An isoleucine in a cysteine-rich loop marked the site addressed here on a ferredoxin from a Planctomycetota bacterium. The binder was a nanobody (VHH), and each trial altered the best design so far, called the template. All structures and effects on binding were computed, and none was tested by experiment.

Target sequence, possibly one domain of the protein: MNAHAGADAVAGWRVIASLAENPPMTISTAWIDEGCIGCGACATVCPQVFVLPMSDAEIAGSARADGLTGTNREQRSALHAHIVAECGDEIEEAAAGCPVDVIRLVA

Starting nanobody: QVQLVESGGGLVQAGGSLRLSCAASGIILSLAFNGWYRQAPGKERELVAGINAGVGRTYYADSVKGRFTISRDNAKNTVYLQMNSLKPEDTAVYYCAAFDPGEGGSSYWGQGTQVTVSS

Structure prediction before any mutation:
């Protein structure tokens, strides 16, 4: 159950959205599918969330509610609300810039 | 100050070959990810080949596997892209990139070199 499903609607946003290309996404979680090539592009964009502790990208435990560092592929732990508030645009940019498209984001 | 300078682009007939070079200063390429990206008119920039730090695990996009080869000469601090069996679809501006995942993460890009493959 998504406790935040209705909280993102803002009257001013709806008016602006009719003039903008895409409304901003409120991210609830992120994970990394198989296929990372270890390029580090995501960490150059959003080092608060994406790290390469060995060779491939992982999601930092400090950004995750469960506190674990890893791909989050199985756990799907939520990102902390303050991380999303501070870094949401950078998280989206990191995913869009992934050259192998393995960074997944869910609202 | 980091600089990446691409060279080796040009006009070539389909089926031909070109070798791109990316000479780096201000960064040690063997300690970073090195990639060749390309961008054709009206398309998004895509990674076509990459080589990781250290021993150099390589990556190739499916569209170029078997035709393109990335390599690095650590003594010259230079990364290369050998492009064989070129097709008109390979026409693009080719960019050298280096991503240093170290402290804070840093990305560096060259200015690009045009490759044009005529049929």
């Amino acid at each position: 159950m998504n406790a935040h499903a209705g909280a993102d609607a803002v009257a001013g946003w709806r008016v602006i959205a009719s003039l903008a290309e895409n409304p901003p996404m409120t991210i609830s979680t992120a994970w990394i599918d198989e296929g990372c090539i270890g390029c580090g592009a995501c960490a150059t964009v959003c080092p608060q969330v994406f790290v390469l502790p060995m060779s491939d990208a992982e999601i930092a435990g400090s950004a995750r509610a469960d506190g674990l560092t890893g791909t989050n592929r199985e756990q799907r732990s939520a990102l902390h609300a303050h991380i999303v508030a501070e870094c949401g645009d950078e998280i989206e940019e990191a995913a869009a810039g992934c050259p192998v498209d393995v960074i997944r984001l869910v609202a | 100050q980091v600089q990446l300078v691409e060279s080796g682009g040009g006009l070539v007939q389909a089926g031909g070959s070109l070798r791109l070079s990316c000479a780096a200063s201000g960064i040690i390429l063997s300690l970073a990810f090195n990639g060749w990206y390309r961008q054709a008119p009206g398309k998004e920039r895509e990674l076509v080949a990459g080589i990781n730090a250290g021993v150099g695990r390589t990556y190739y996009a499916d569209s170029v596997k078997g035709r393109f080869t990335i390599s690095r000469d650590n003594a010259k601090n230079t990364v290369y892209l050998q492009m064989n069996s070129l097709k008109p679809e390979d026409t693009a501006v080719y960019y050298c990139a280096a991503f240093d995942p170290g402290e804070g993460g840093s990305s560096y890009w060259g200015q690009g070199t045009q490759v044009t493959v005529s049929s």

Numbering is sequential along each chain and follows no antibody scheme. In the starting model, that isoleucine, target I37, lay against binder F33 of CDR1 and Y59 of CDR2, while binder N52 and R57 hydrogen-bonded to its backbone. From CDR3, F99 rested on target C39 and A41, P101 on target L52, and S107 on target T44. Framework residue L47 met target P99.

In trial 1, the CDR2 replacement R57L ranked far lower than the starting template. The arginine had formed a salt bridge with target D56 as well as its hydrogen bond to the I37 backbone. Leucine can make neither, and the variant could not be placed reliably on the target. Loss of the charge pairing was a plausible cause.

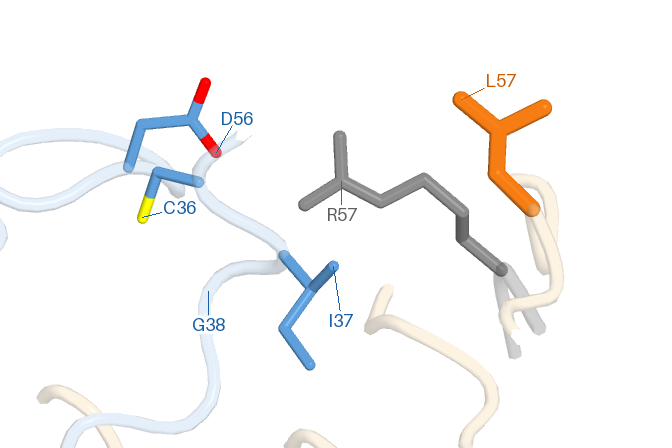
R57L beside target C36, I37, G38 and D56, with the old side chain in gray, the new one in orange and target residues in blue. Throughout, dashed lines are the polar contacts of just the one model drawn; the discussion ignores those that don't recur across predictions.

Trial 2 introduced F33I in CDR1 and also ranked far lower. The phenylalanine had lain against target I37 and C39, whereas isoleucine gave no dependable binding geometry. Since both are hydrophobic, the loop probably suited the reach and flat face of a ring better than a shorter, branched side chain.

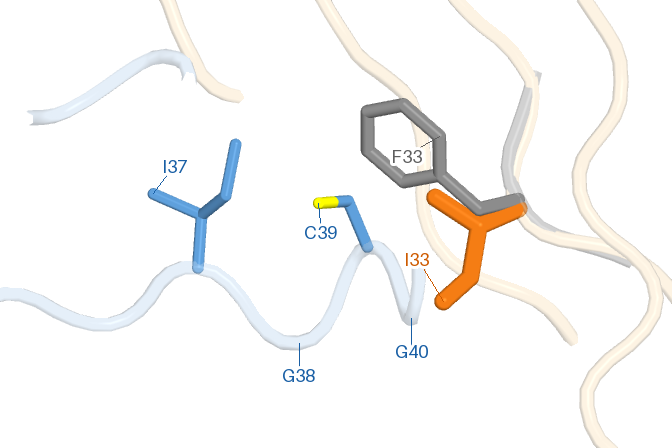
F33I superposed on the template's pose, near target I37, G38, C39 and G40.

A far lower rank followed N52F, F99M and S106R in trial 3. Binder N52 had hydrogen-bonded to the target I37 backbone, F99 had covered target C39 and A41, and S106 in CDR3 had only grazed target T44. The variant gave up an amide and a contacting ring while adding bulk elsewhere. No credible complex emerged, and the three effects could not be separated.

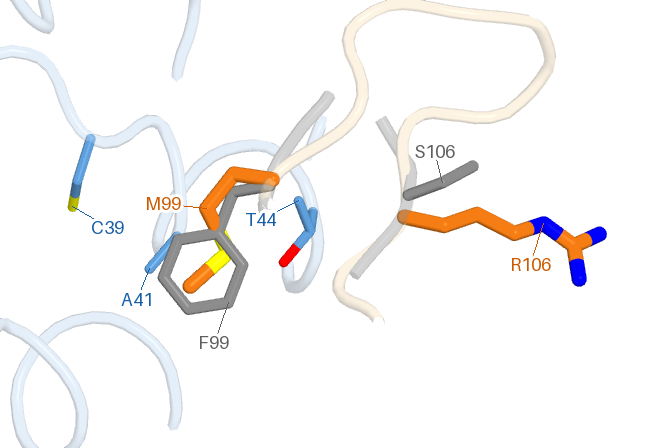
F99M and S106R laid onto the template's pose, with target C39, A41 and T44.

Trial 4 paired R57S with S106K and ranked far below the template, with an uncertain placement on the target. Serine is short and uncharged, so it could not reproduce the arginine's salt bridge to target D56. The lysine preserved the binder's net charge but occupied a position beside target T44, which suggested that positive charge elsewhere was no substitute, although the lysine might have done harm of its own.

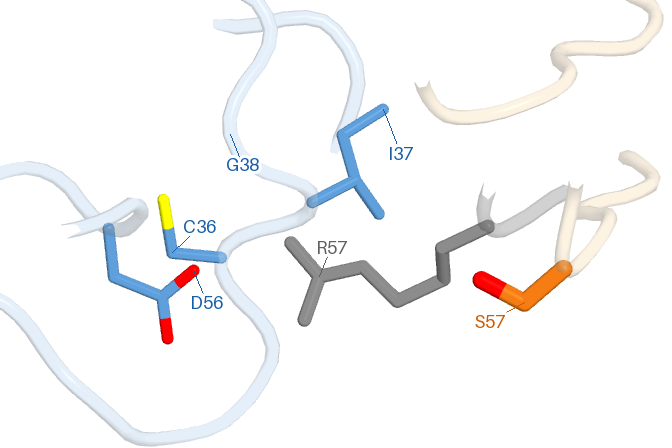
R57S with target C36, I37, G38 and D56.

With S107L in CDR3, trial 5 ranked about level with the template, which was retained. Leucine leaned on the target's helical T44 as serine had, but the pose shifted. Binder F33 gained contact with target G38, and F99 exchanged target A41 for G40 and L52, while binder R57 lost its hydrogen bond to the I37 backbone. These gains and losses may have roughly cancelled.

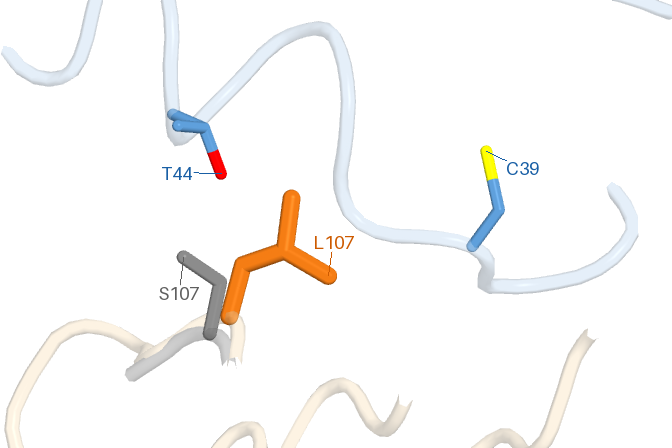
S107L near target C39 and T44, with the old binder laid onto the new pose.

The combination of R57K, Y59H and S106L ranked far lower in trial 6 and yielded no trustworthy pose. Lysine kept the charge that had paired with target D56, but lacked arginine's reach and broad hydrogen-bonding group. Histidine reduced the ring that had rested on target I37 and V100, and leucine added bulk near target T44. Any of these could have contributed.

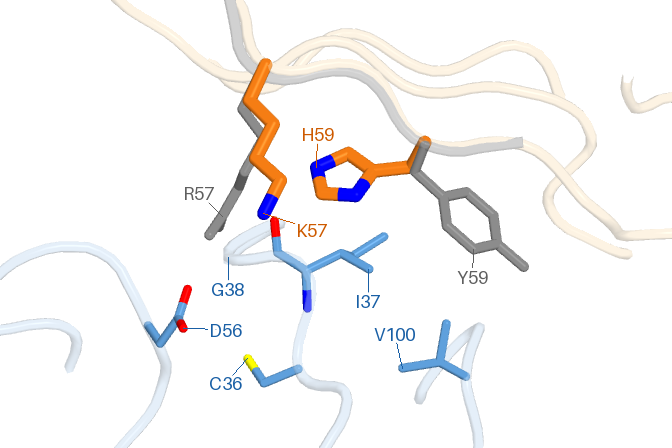
R57K and Y59H superposed on the template's pose, with target C36, I37, G38, D56 and V100.

Trial 7, F99S, ranked lower. The binder's ring had covered target C39 and A41, where the loop enters a helix, and serine hydrogen-bonded to the C39 backbone instead. Binder F33 gained contact with target G38, and N52 a hydrogen bond to target D56. However, binder R57 lost its bond to the I37 backbone and S107 left target T44. The new contacts apparently did not repay the lost nonpolar packing.

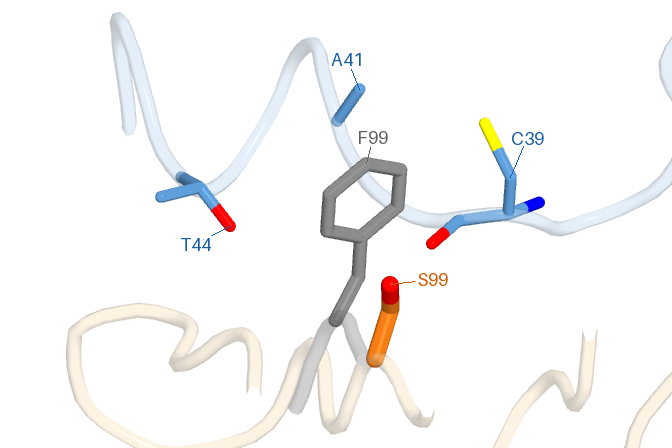
F99S beside target C39, A41 and T44.

The rank fell far below the template's with S107G in trial 8. Glycine removed the small side chain that had touched target T44, and the binder no longer had a well-defined position. As leucine had been tolerated here, the position seemed to need a side chain against the helix, though added backbone flexibility was another possible explanation.

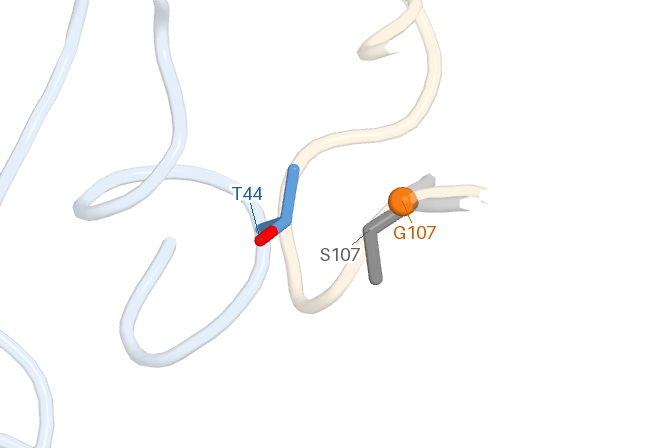
S107G laid onto the template's pose, next to target T44.

Trial 9 tested Y59H alone, and it ranked far lower. Tyrosine had spanned target I37 and V100, nonpolar residues from separate loops, while histidine produced no reliable complex. Its smaller, more polar ring probably covered that surface poorly. This replacement could have sufficed to explain trial 6, leaving the effect of lysine at binder position 57 unresolved.

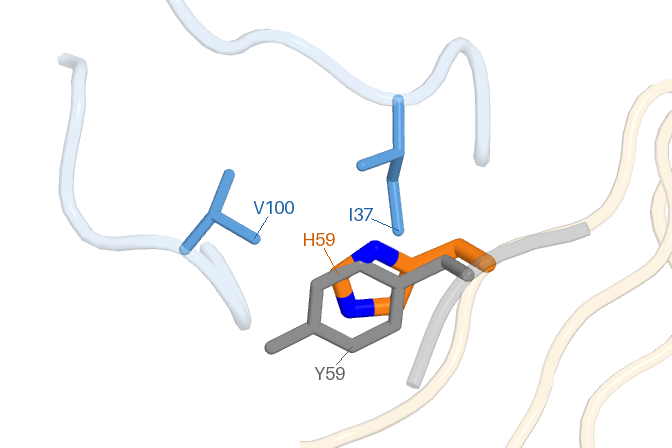
Y59H with target I37 and V100.

R57G likewise ranked far lower in trial 10. Glycine left no side chain to reach target D56 or the I37 backbone, and the modelled placement was doubtful. Together with the leucine and serine variants, this pointed to a need for a long, positively charged side chain at this CDR2 position.

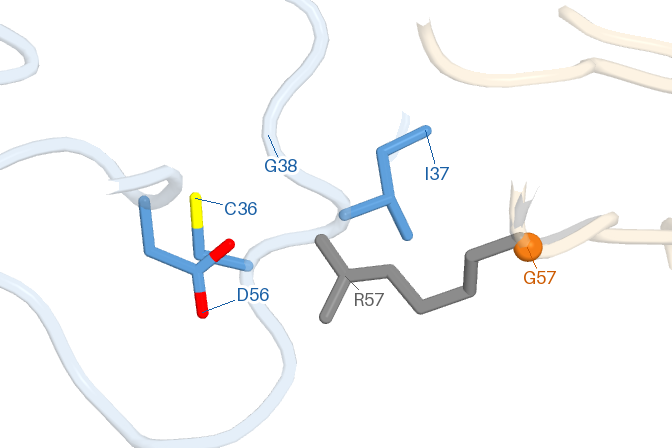
R57G superposed on the template's pose, near target C36, I37, G38 and D56.

In trial 11, the CDR3 replacements D100P, S106I and S107A together ranked far lower. Binder D100 and S106 had only brushed target T44, while S107 had sat against it. Proline restricts the backbone, isoleucine adds branched bulk and alanine removes a hydroxyl, so the loop may have been reshaped. Without a dependable pose or separate variants, the cause remained open.

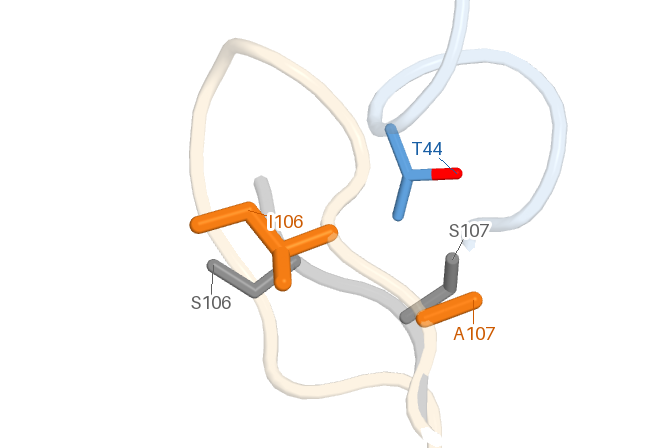
S107A and S106I laid onto the template's pose, beside target T44.

Trial 12 combined F33L, S106L and S107L, and its rank was far lower. No convincing arrangement replaced the contacts of binder F33 with target I37 and C39, or of the serines with target T44. Because S107L alone had been neutral, suspicion fell on the loss of the aromatic ring, the bulk at position 106, or both.

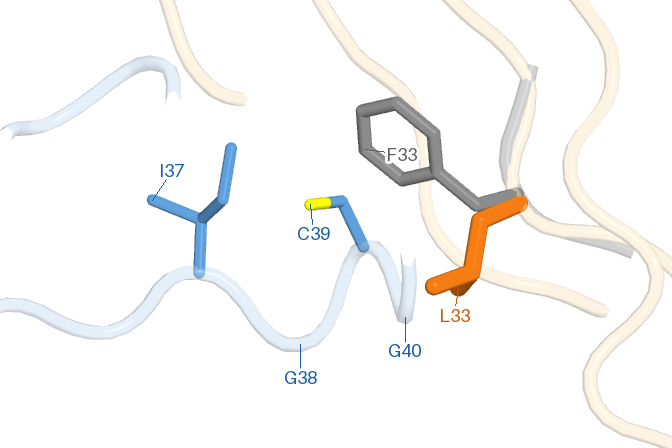
F33L superposed on the template's pose, with target I37, G38, C39 and G40.

D100R with S106G ranked higher in trial 13, and the pair was carried into a new template. Both binder positions remained at the fringe of target T44, and the contacts changed at their neighbours. Binder P101 gained packing against target A43 and T44, and S107 exchanged its packing on T44 for a hydrogen bond. The replacements may have let CDR3 settle better against the helix, but neither could be credited alone.

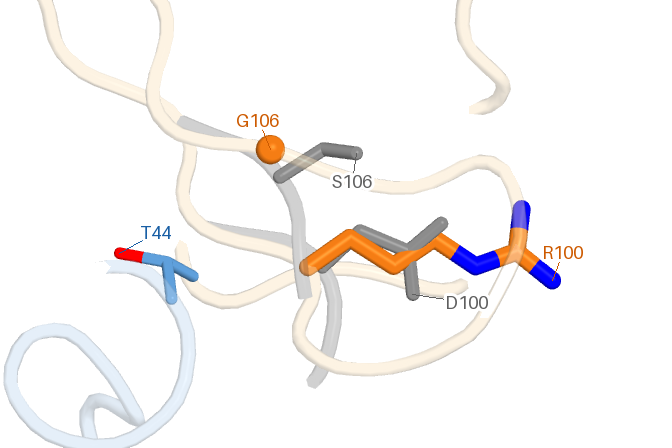
S106G and D100R near target T44.

Against this template, F33L with Y59N ranked far lower in trial 14. The binder lost both rings that had flanked target I37, one also touching C39 and the other V100, and it could not be positioned with confidence. The result agreed with the earlier single replacements at these positions and suggested that smaller side chains left the isoleucine poorly enclosed.

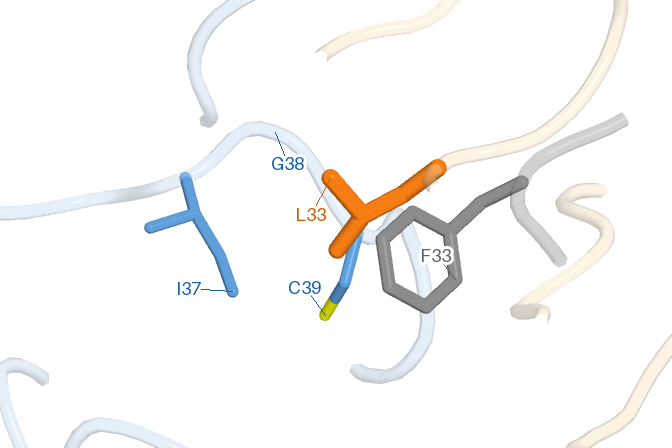
F33L beside target I37, G38 and C39.

Trial 15 made the single CDR2 replacement V55G, which ranked higher and entered the template. Neither valine nor glycine kept a consistent contact with the target, so the contacts did not explain the gain. Glycine permits backbone angles that valine disfavors, and it may have eased the turn between binder N52 and R57.

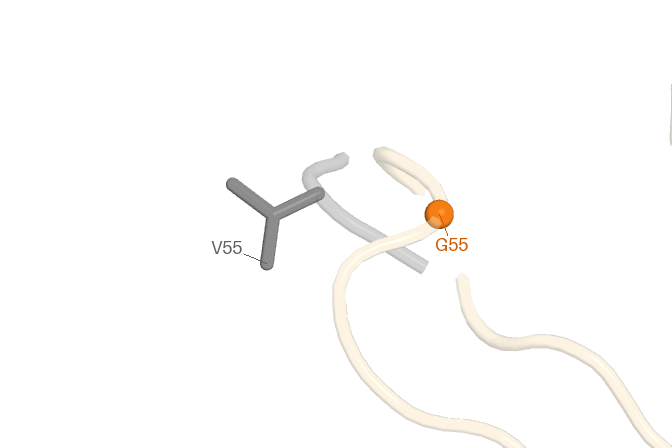
V55G, with no target residue close enough to be drawn.

A higher rank came with R100Y, P101V and S107Q in trial 16, and all three were carried forward. Binder Q107 kept a hydrogen bond to target T44, packed against it and also bonded to the A41 backbone. V101 retained the proline's contacts with target G40 and A43 but not T44, while Y100, like arginine, only skimmed T44. Binder R57 lost its bond to the I37 backbone. Glutamine's longer polar reach was a plausible source of the gain, although no variant isolated it.

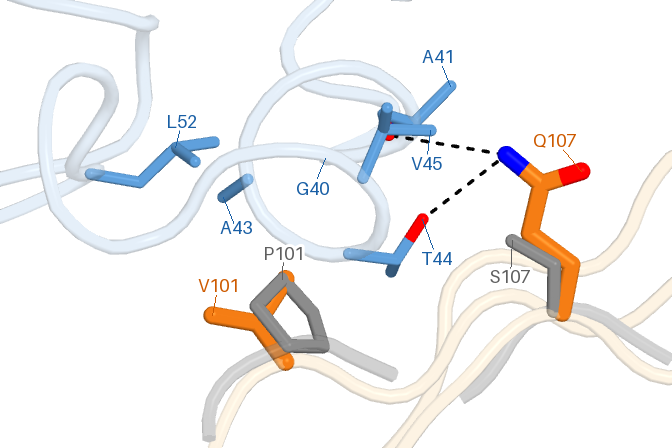
P101V and S107Q with target G40, A41, A43, T44, V45 and L52.

In trial 17, F33E ranked far lower than the updated template. A carboxylate replaced the ring that had covered target I37 and C39, and no reliable pose was found. Burying a charge against this nonpolar patch would be expected to be costly, beyond the loss of aromatic shape already implicated by the isoleucine and leucine variants.

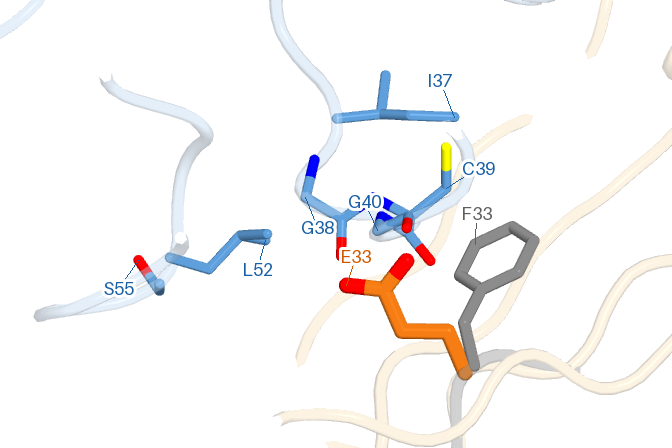
F33E laid onto the template's pose, near target I37, G38, C39, G40, L52 and S55.

The best design overall was that of trial 16, which differed from the start by V55G, D100Y, P101V, S106G and S107Q. It ranked far higher than the starting nanobody, and its interface was predicted with confidence.

Final sequence: QVQLVESGGGLVQAGGSLRLSCAASGIILSLAFNGWYRQAPGKERELVAGINAGGGRTYYADSVKGRFTISRDNAKNTVYLQMNSLKPEDTAVYYCAAFYVGEGGGQYWGQGTQVTVSS

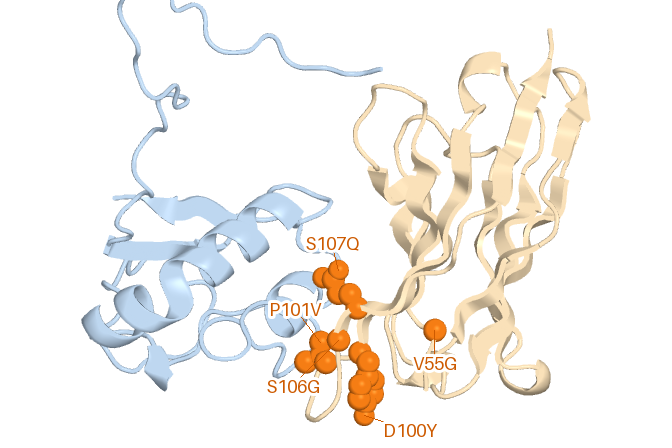
The whole final complex, with the target in pale blue, the binder in pale orange and the side chains that differ from the start as orange spheres.

Against this target, the predictions favored aromatic rings around target I37, with binder F33 extending to C39 and Y59 to V100. They also favored arginine at binder position 57, which in the final model paired with target D56, lay against I37 and hydrogen-bonded to the C36 backbone. Binder F99 supplied nonpolar cover for target C39 and A41 that serine did not match. Binder N52 bonded to the I37 backbone and L47 touched target P99, though neither was varied alone.

The room for improvement lay around this core. The highest-ranked design had glycines at binder positions 55 and 106, a compact nonpolar residue at 101 against target G40 and A43, and a glutamine at 107 reaching target A41 and T44, with the CDR3 replacements supported only in combination. The predictions argued against smaller or more polar residues at binder positions 33, 59 and 99, short uncharged residues at 57, and glycine at 107.